Designing a nanobody against a GnaT-family acetyltransferase

A helical glutamate, ringed by hydrogen bonds from the starting nanobody, marks this site on a GnaT-family acetyltransferase from Eubacteriales. All structures and outcomes here are computed predictions, and real binding may differ.

Target sequence: MDFIVREAKLSDLDNILKLWRELSVDQLGKDNYYKGSLEFNCGDRQIKESIINDNCGIFVVEYNEEIHGFVEVWINRKDFAFEHNDYAYILHYYINENGRNVRNIFSIIYHLYKIAEEWAISKGKPYIISDAFEHNERIVKFLRRVGVSKYKTRMVRKI

Starting nanobody: QVQLVESGGGMVQPGGSLRLSCAASGFTRPGFLMSWVRRAPGKGPEWVSTITLSGVYTYYADSVKGRFTISRDNAKNTLYLQMNSLKPEDTALYYCARSDAYYSRNIEYDYWGQGTQVTVSS

Predicted starting complex, target first:
Amino acid sequence: MDFIVREAKLSDLDNILKLWRELSVDQLGKDNYYKGSLEFNCGDRQIKESIINDNCGIFVVEYNEEIHGFVEVWINRKDFAFEHNDYAYILHYYINENGRNVRNIFSIIYHLYKIAEEWAISKGKPYIISDAFEHNERIVKFLRRVGVSKYKTRMVRKI
Amino acid sequence: QVQLVESGGGMVQPGGSLRLSCAASGFTRPGFLMSWVRRAPGKGPEWVSTITLSGVYTYYADSVKGRFTISRDNAKNTLYLQMNSLKPEDTALYYCARSDAYYSRNIEYDYWGQGTQVTVSS
Repeated sequence: MDFIVREAKLSDLDNILKLWRELSVDQLGKDNYYKGSLEFNCGDRQIKESIINDNCGIFVVEYNEEIHGFVEVWINRKDFAFEHNDYAYILHYYINENGRNVRNIFSIIYHLYKIAEEWAISKGKPYIISDAFEHNERIVKFLRRVGVSKYKTRMVRKI
Repeated sequence: QVQLVESGGGMVQPGGSLRLSCAASGFTRPGFLMSWVRRAPGKGPEWVSTITLSGVYTYYADSVKGRFTISRDNAKNTLYLQMNSLKPEDTALYYCARSDAYYSRNIEYDYWGQGTQVTVSS
């Protein structure tokens, strides 16, 4: 199957928002601590701002003239753990059901990661950071295969 | 306008060296893939080399591996091809090509230059 990965355009906004809503629903089904409805209502503004922000890269996978996934990467974020803005942060990523059910799903994941990595390097960032939820075994396995190491673990307890 | 302009071609003896440049202007960002493609007399286009946005990954046709080196300087919006140990078979019109997407298979280029002539002969 032939696909491309490219930078998102403003004309993609509605399609990206649809994927954002699907991500929120998917996370509600898998994360006992997630309350997505409030974040989902704020996402429209965030995504529109992210498409036009020079500190943000949004990249989409496209085949059959439809967008089936995206990755959202930020630079120049303030972070106490890193003294300077020396990393790129993969904030959101999602591949819809049609994209997840293709034979070469790992190729799609790889190309979305690679364009994010290439963009981060082109912006002078020596590190790329992402969070992965414990239940997301596919993405954790992929990150290890491309050489991403565990850095820290967030622990939670209901009281 | 956006524009790609090649330079640095010329005549050289076998075993010689040339460095090609491709100046990009009018683009709001560097190309995700930049390539050199050549067309020898009486033949179709032949892919020579590709470099990714960061410059970290480079790819070469078997016929030029070890002799040619692709590089880019994104601050100057310039693509380069260092050609060493040139052979008569390298005689061709060399084109700079730009793609704004990563392709799972064959690259499709959005923009092309006019080409610069390289002639390798005694």

Numbering is sequential along each chain, with no antibody scheme. The glutamate, target Glu118, hydrogen-bonds with binder Thr52, Leu53 and Ser54 in CDR2 and Tyr102 in CDR3. CDR3 also pairs with the target's N-terminal strand, while binder Arg29 and Arg105 form salt bridges with target Glu7 and Asp2, respectively. Each variant mutates the best binder so far, called the reference, and replaces it only by ranking higher.

What does G55N/Y57F/A101V/S104R do to the starting design? It ranks lower, with no reliable pose. Phenylalanine lacks the hydroxyl with which binder Tyr57 can bond to target Lys114, and arginine replaces a small serine bonded to the backbone of target Phe3. Either could matter, but the four mutations cannot be separated.

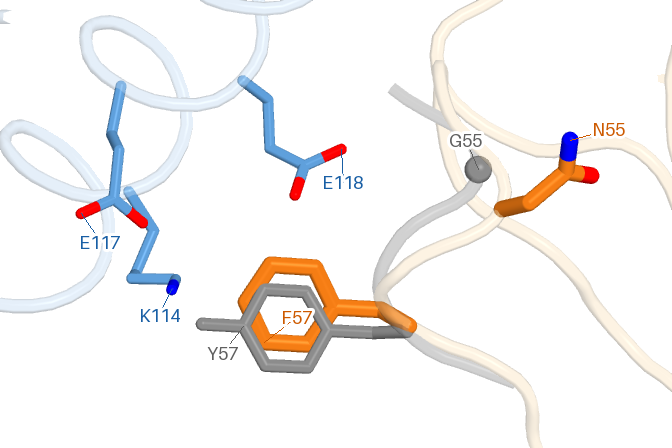
Y57F/G55N overlaid on the reference pose near target Lys114 and Glu118, with old side chains gray, new ones orange and target residues blue. In every panel, a dashed line is a polar contact in that particular model; the discussion ignores those that don't recur across predictions.

How does T52K fare? The model finds it more likely to bind, and it becomes the reference. Threonine's hydrogen bond to target Glu118 gives way to a glancing contact, and binder Tyr102 loses its bond to the same glutamate. Opposite charges may attract here, but the contacts do not explain the gain.

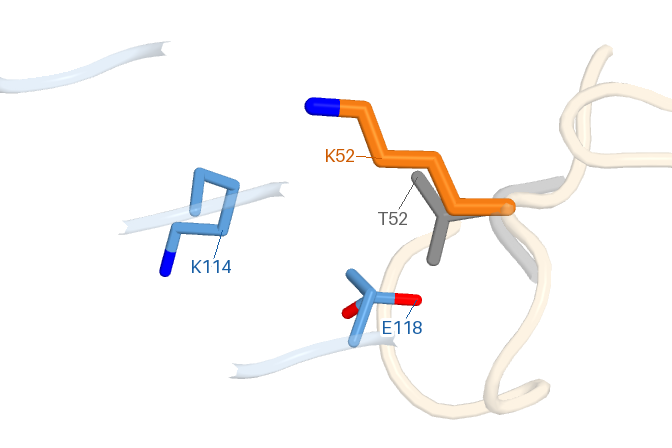
T52K beside target Lys114 and Glu118.

What follows from R29K/V56Y/D100T/R105S? The variant ranks far lower and cannot be placed confidently. In the reference, binder Arg29 forms salt bridges with target Glu7 and Asp54, and binder Arg105 with target Asp2. Lysine keeps the charge whereas serine drops it, one possible cost among four changes.

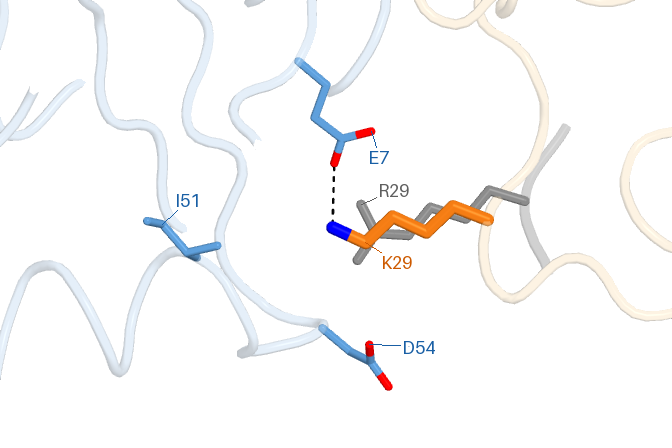
R29K near target Glu7, Ile51 and Asp54.

Where does R29K/S54R/Y57Q/Y102F rank? It falls far below the reference, its pose uncertain. The mutations alter two hydrogen-bonding binder residues, Ser54 at target Glu118 and Tyr57 at target Lys114. Disrupted contact with the helix is plausible, though no single cause is isolated.

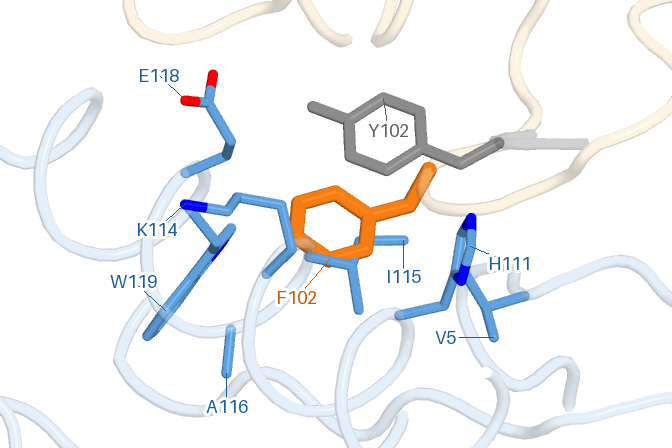
Y102F overlaid on the reference pose near target Val5, Ile115 and Glu118.

What about A101E alone? By the model, binding is far less likely, and no dependable pose emerges. Binder Ala101 only brushes target Ile4, Val5 and Arg6. Despite the nearby arginine, a carboxylate may be costly to shield from water beside the hydrophobic residues.

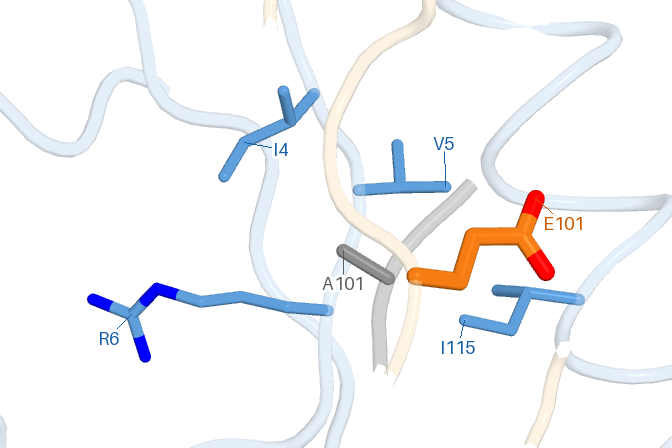
A101E overlaid on the reference pose near target Ile4, Val5 and Arg6.

And A101V, at the same position? The ranking hardly moves, so alanine stays. Valine packs against target Ile4, and binder Tyr103 gains contact with target Val5. The position seems to accept small nonpolar side chains without rewarding the extra packing.

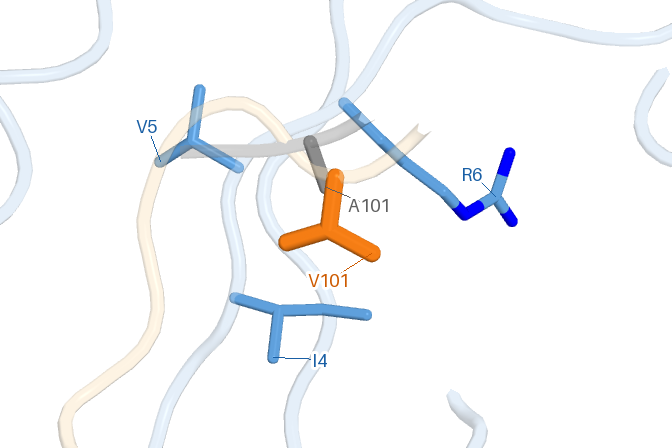
A101V beside target Ile4, Val5 and Arg6.

What does S54R do by itself? It is expected to hurt greatly, leaving the pose unresolved. Binder Ser54 bonds to target Glu118 through both backbone and side chain and rests against target Ile121. Arginine complements the glutamate's charge but is probably too large for this close arrangement.

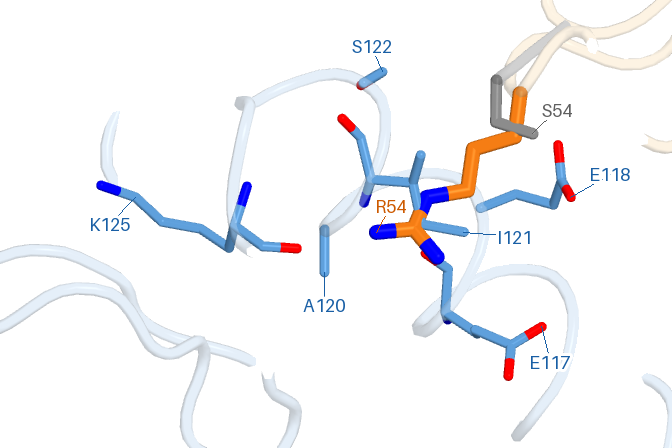
S54R overlaid on the reference pose near target Glu118 and Ile121.

How does S54Y/G55R/Y102V/S104H compare? It ranks far lower, with no trustworthy placement. Two small CDR2 residues beside target Glu118 become bulky, while binder position 102 loses the ring that lies against target Val5, Ile115 and Glu118. Crowding and lost packing may both contribute.

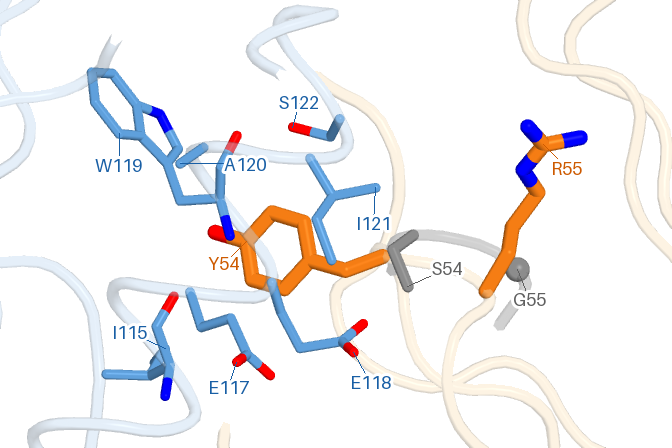
S54Y/G55R overlaid on the reference pose near target Glu118 and Ile121.

What comes of R29K/K52T/V56Y/D100E? It ranks about level and is not kept. Binder Lys29 holds the salt bridge to target Glu7, and binder Thr52 regains its hydrogen bond to target Glu118, while the new tyrosine and glutamate only graze the target. Tolerance of R29K/V56Y here points toward D100T or R105S in the earlier variant sharing that pair, although position 52 also differs.

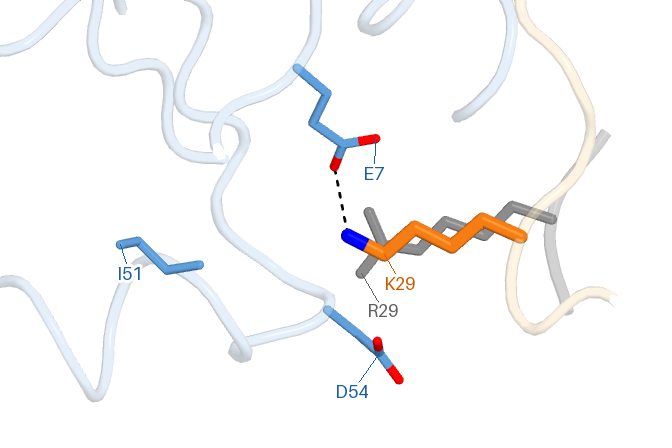
R29K with target Glu7, Ile51 and Asp54.

Does F32L, in CDR1, help or hurt? It is expected to help and joins T52K in the reference. Phenylalanine contacts target Phe59 and Ile115, whereas leucine keeps only the isoleucine contact. A smaller hydrophobic side chain may settle more easily here, though the contacts alone do not account for the improvement.

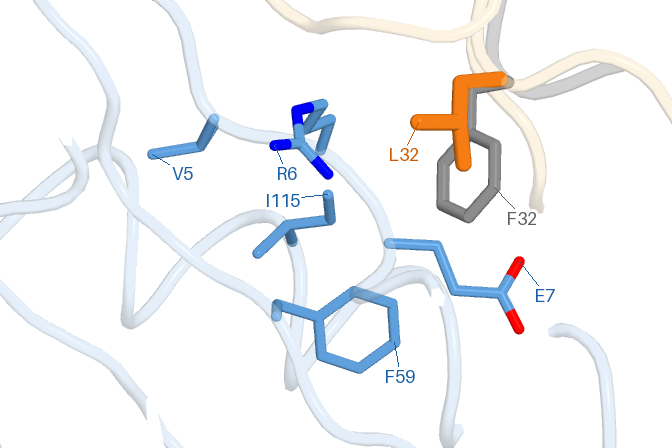
F32L near target Phe59 and Ile115.

What is the effect of K52R/S54K/D100Q/Y102F? The model rates this variant far less likely to bind and cannot position it reliably. Long cationic side chains now occupy binder positions 52 and 54, both near target Glu118 in the reference. Loss of the serine's hydrogen bond is a reasonable suspect, given S54R, but is not isolated.

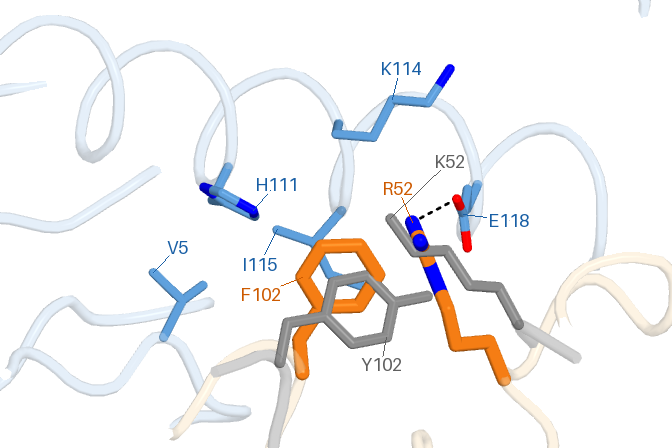
Y102F/K52R near target Val5, Ile115 and Glu118.

How does R105P rank? It comes out lower. Proline gives up the salt bridge to target Asp2 and scarcely reaches that residue. Farther away, binder Leu53 loses its backbone bond to target Glu118. In this background, those losses appear to outweigh a new contact between binder Tyr102 and target His111.

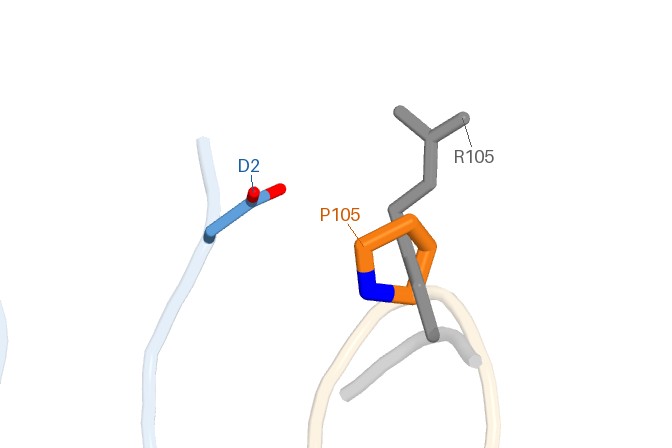
R105P beside target Asp2.

What happens with L32V/Y102M/Y103W/S104F? The ranking drops sharply, and the pose is indeterminate. Three mutations fall in the CDR3 stretch that runs along target Phe3, Ile4 and Val5. Reshaping these side chains together may disturb the backbone pairing, while the shorter Val32 in the binder may lose touch with target Ile115.

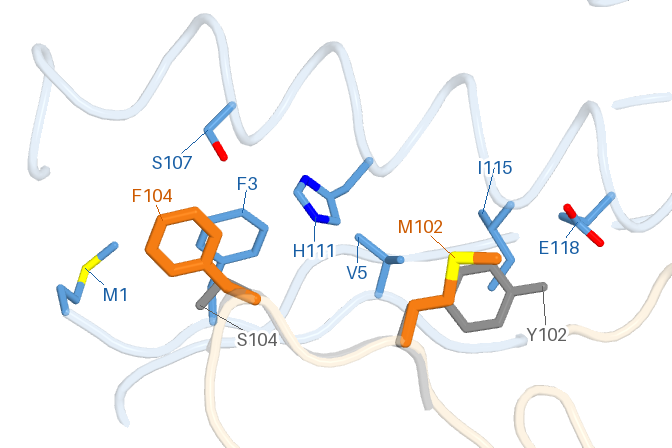
Y102M/S104F near target Phe3, Val5 and His111.

What does S104V do alone? Binding becomes less likely, by the model. Valine still lies against target Phe3, but both of serine's hydrogen bonds to that backbone disappear. Binder Tyr102 also loses packing with target Val5, and binder Tyr57 a bond to target Glu117, suggesting a looser fit in this setting.

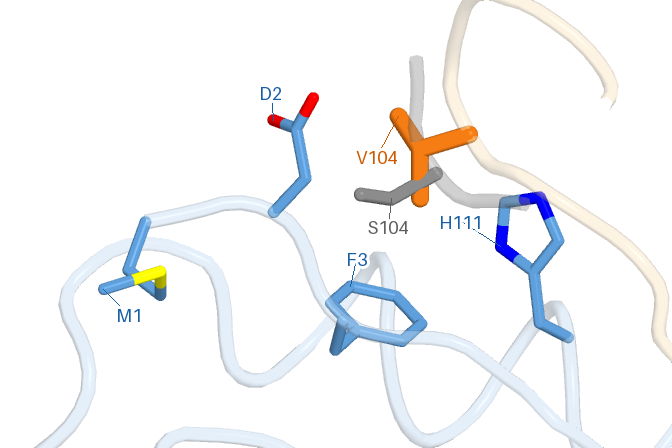
S104V near target Asp2, Phe3 and His111.

And R29K on its own? It is expected to make little difference, so the reference stands. Lysine reproduces arginine's packing and salt bridge with target Glu7, which suggests that either positive side chain serves.

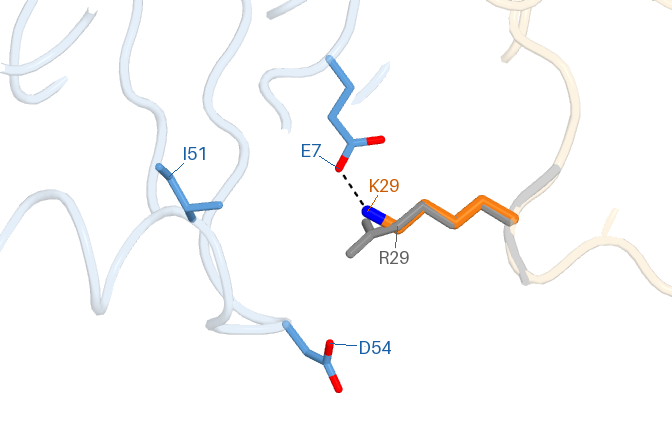
R29K alongside target Glu7, Ile51 and Asp54.

Where does R29T/K52R/L53W/S54R land? It ranks far lower, without a credible pose. Threonine cannot form the salt bridge to target Glu7, and tryptophan adds bulk where binder Leu53 meets target Glu118, Trp119 and Ser122. S54R, already very costly alone, could be enough to explain the result.

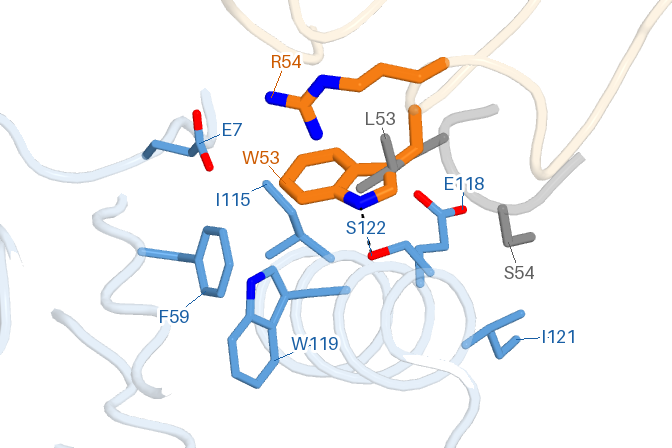
L53W/S54R near target Glu118, Trp119 and Ser122.

What does S54P bring? It is expected to hurt. Proline has neither a hydroxyl nor a backbone NH, and serine's bonds to target Glu118 vanish. The pose shifts: binder Leu53 also loses its bond to that glutamate, and binder Arg29 packs against target Ser122 instead of Glu7. The serine apparently helps hold the nanobody in register.

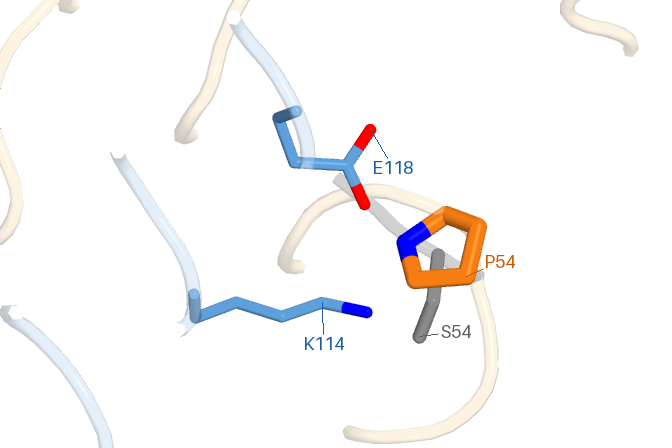
S54P near target Lys114 and Glu118, with the old binder overlaid on the new pose.

How does R29K/K52T/S104V/R105P fare? It ranks higher and becomes the reference. Binder Val104 now makes backbone hydrogen bonds with target Asp2 and Phe3 and packs against target Phe3 and His111. Binder Pro105 rests on target Asp2 without a salt bridge, binder Thr52 bonds to target Glu118 again, and binder Lys29 stays paired with target Glu7. Since S104V and R105P each rank lower alone, context matters. Proline may shape the loop so that valine can pair with the strand, but no variant tests that pair by itself.

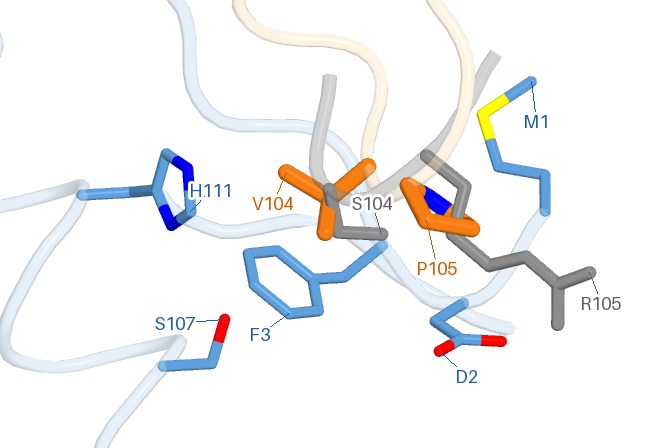
S104V/R105P near target Asp2, Phe3 and His111.

This last variant is the best overall, differing from the start by R29K/F32L/S104V/R105P. It ranks far higher than the starting design, and its interface is predicted with moderate confidence.

Final nanobody: QVQLVESGGGMVQPGGSLRLSCAASGFTKPGLLMSWVRRAPGKGPEWVSTITLSGVYTYYADSVKGRFTISRDNAKNTLYLQMNSLKPEDTALYYCARSDAYYVPNIEYDYWGQGTQVTVSS

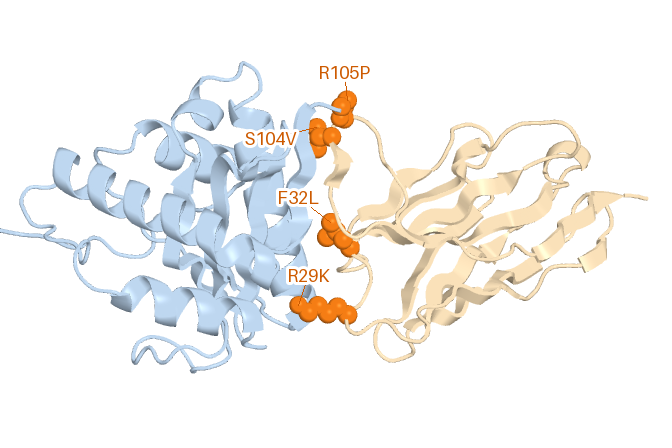
The final complex, with the target pale blue, the binder pale orange and side chains that differ from the start as orange spheres.

The predictions favor a binder that holds both the helix around target Glu118 and the target's N-terminal strand. At the helix, they favor a small hydrogen-bonding serine at binder position 54, supported by the backbone of binder Leu53 and by binder Tyr57 bonding to target Lys114. Position 52 accommodates threonine or lysine, depending on the rest of the sequence. In CDR1, leucine is preferred to phenylalanine at position 32, against target Ile115, and either lysine or arginine suits position 29, opposite target Glu7.

Along the strand, the predictions favor backbone pairing through binder positions 102 and 104, with a small nonpolar residue at 101. Binder Tyr102 and Tyr103 supply aromatic packing, though neither is mutated alone. Valine at 104 and proline at 105 are favored only as part of the combined change. By the model, the things to avoid are either of those mutations singly, glutamate at 101, and a bulky side chain or proline at 54, even when its charge seems to match the target.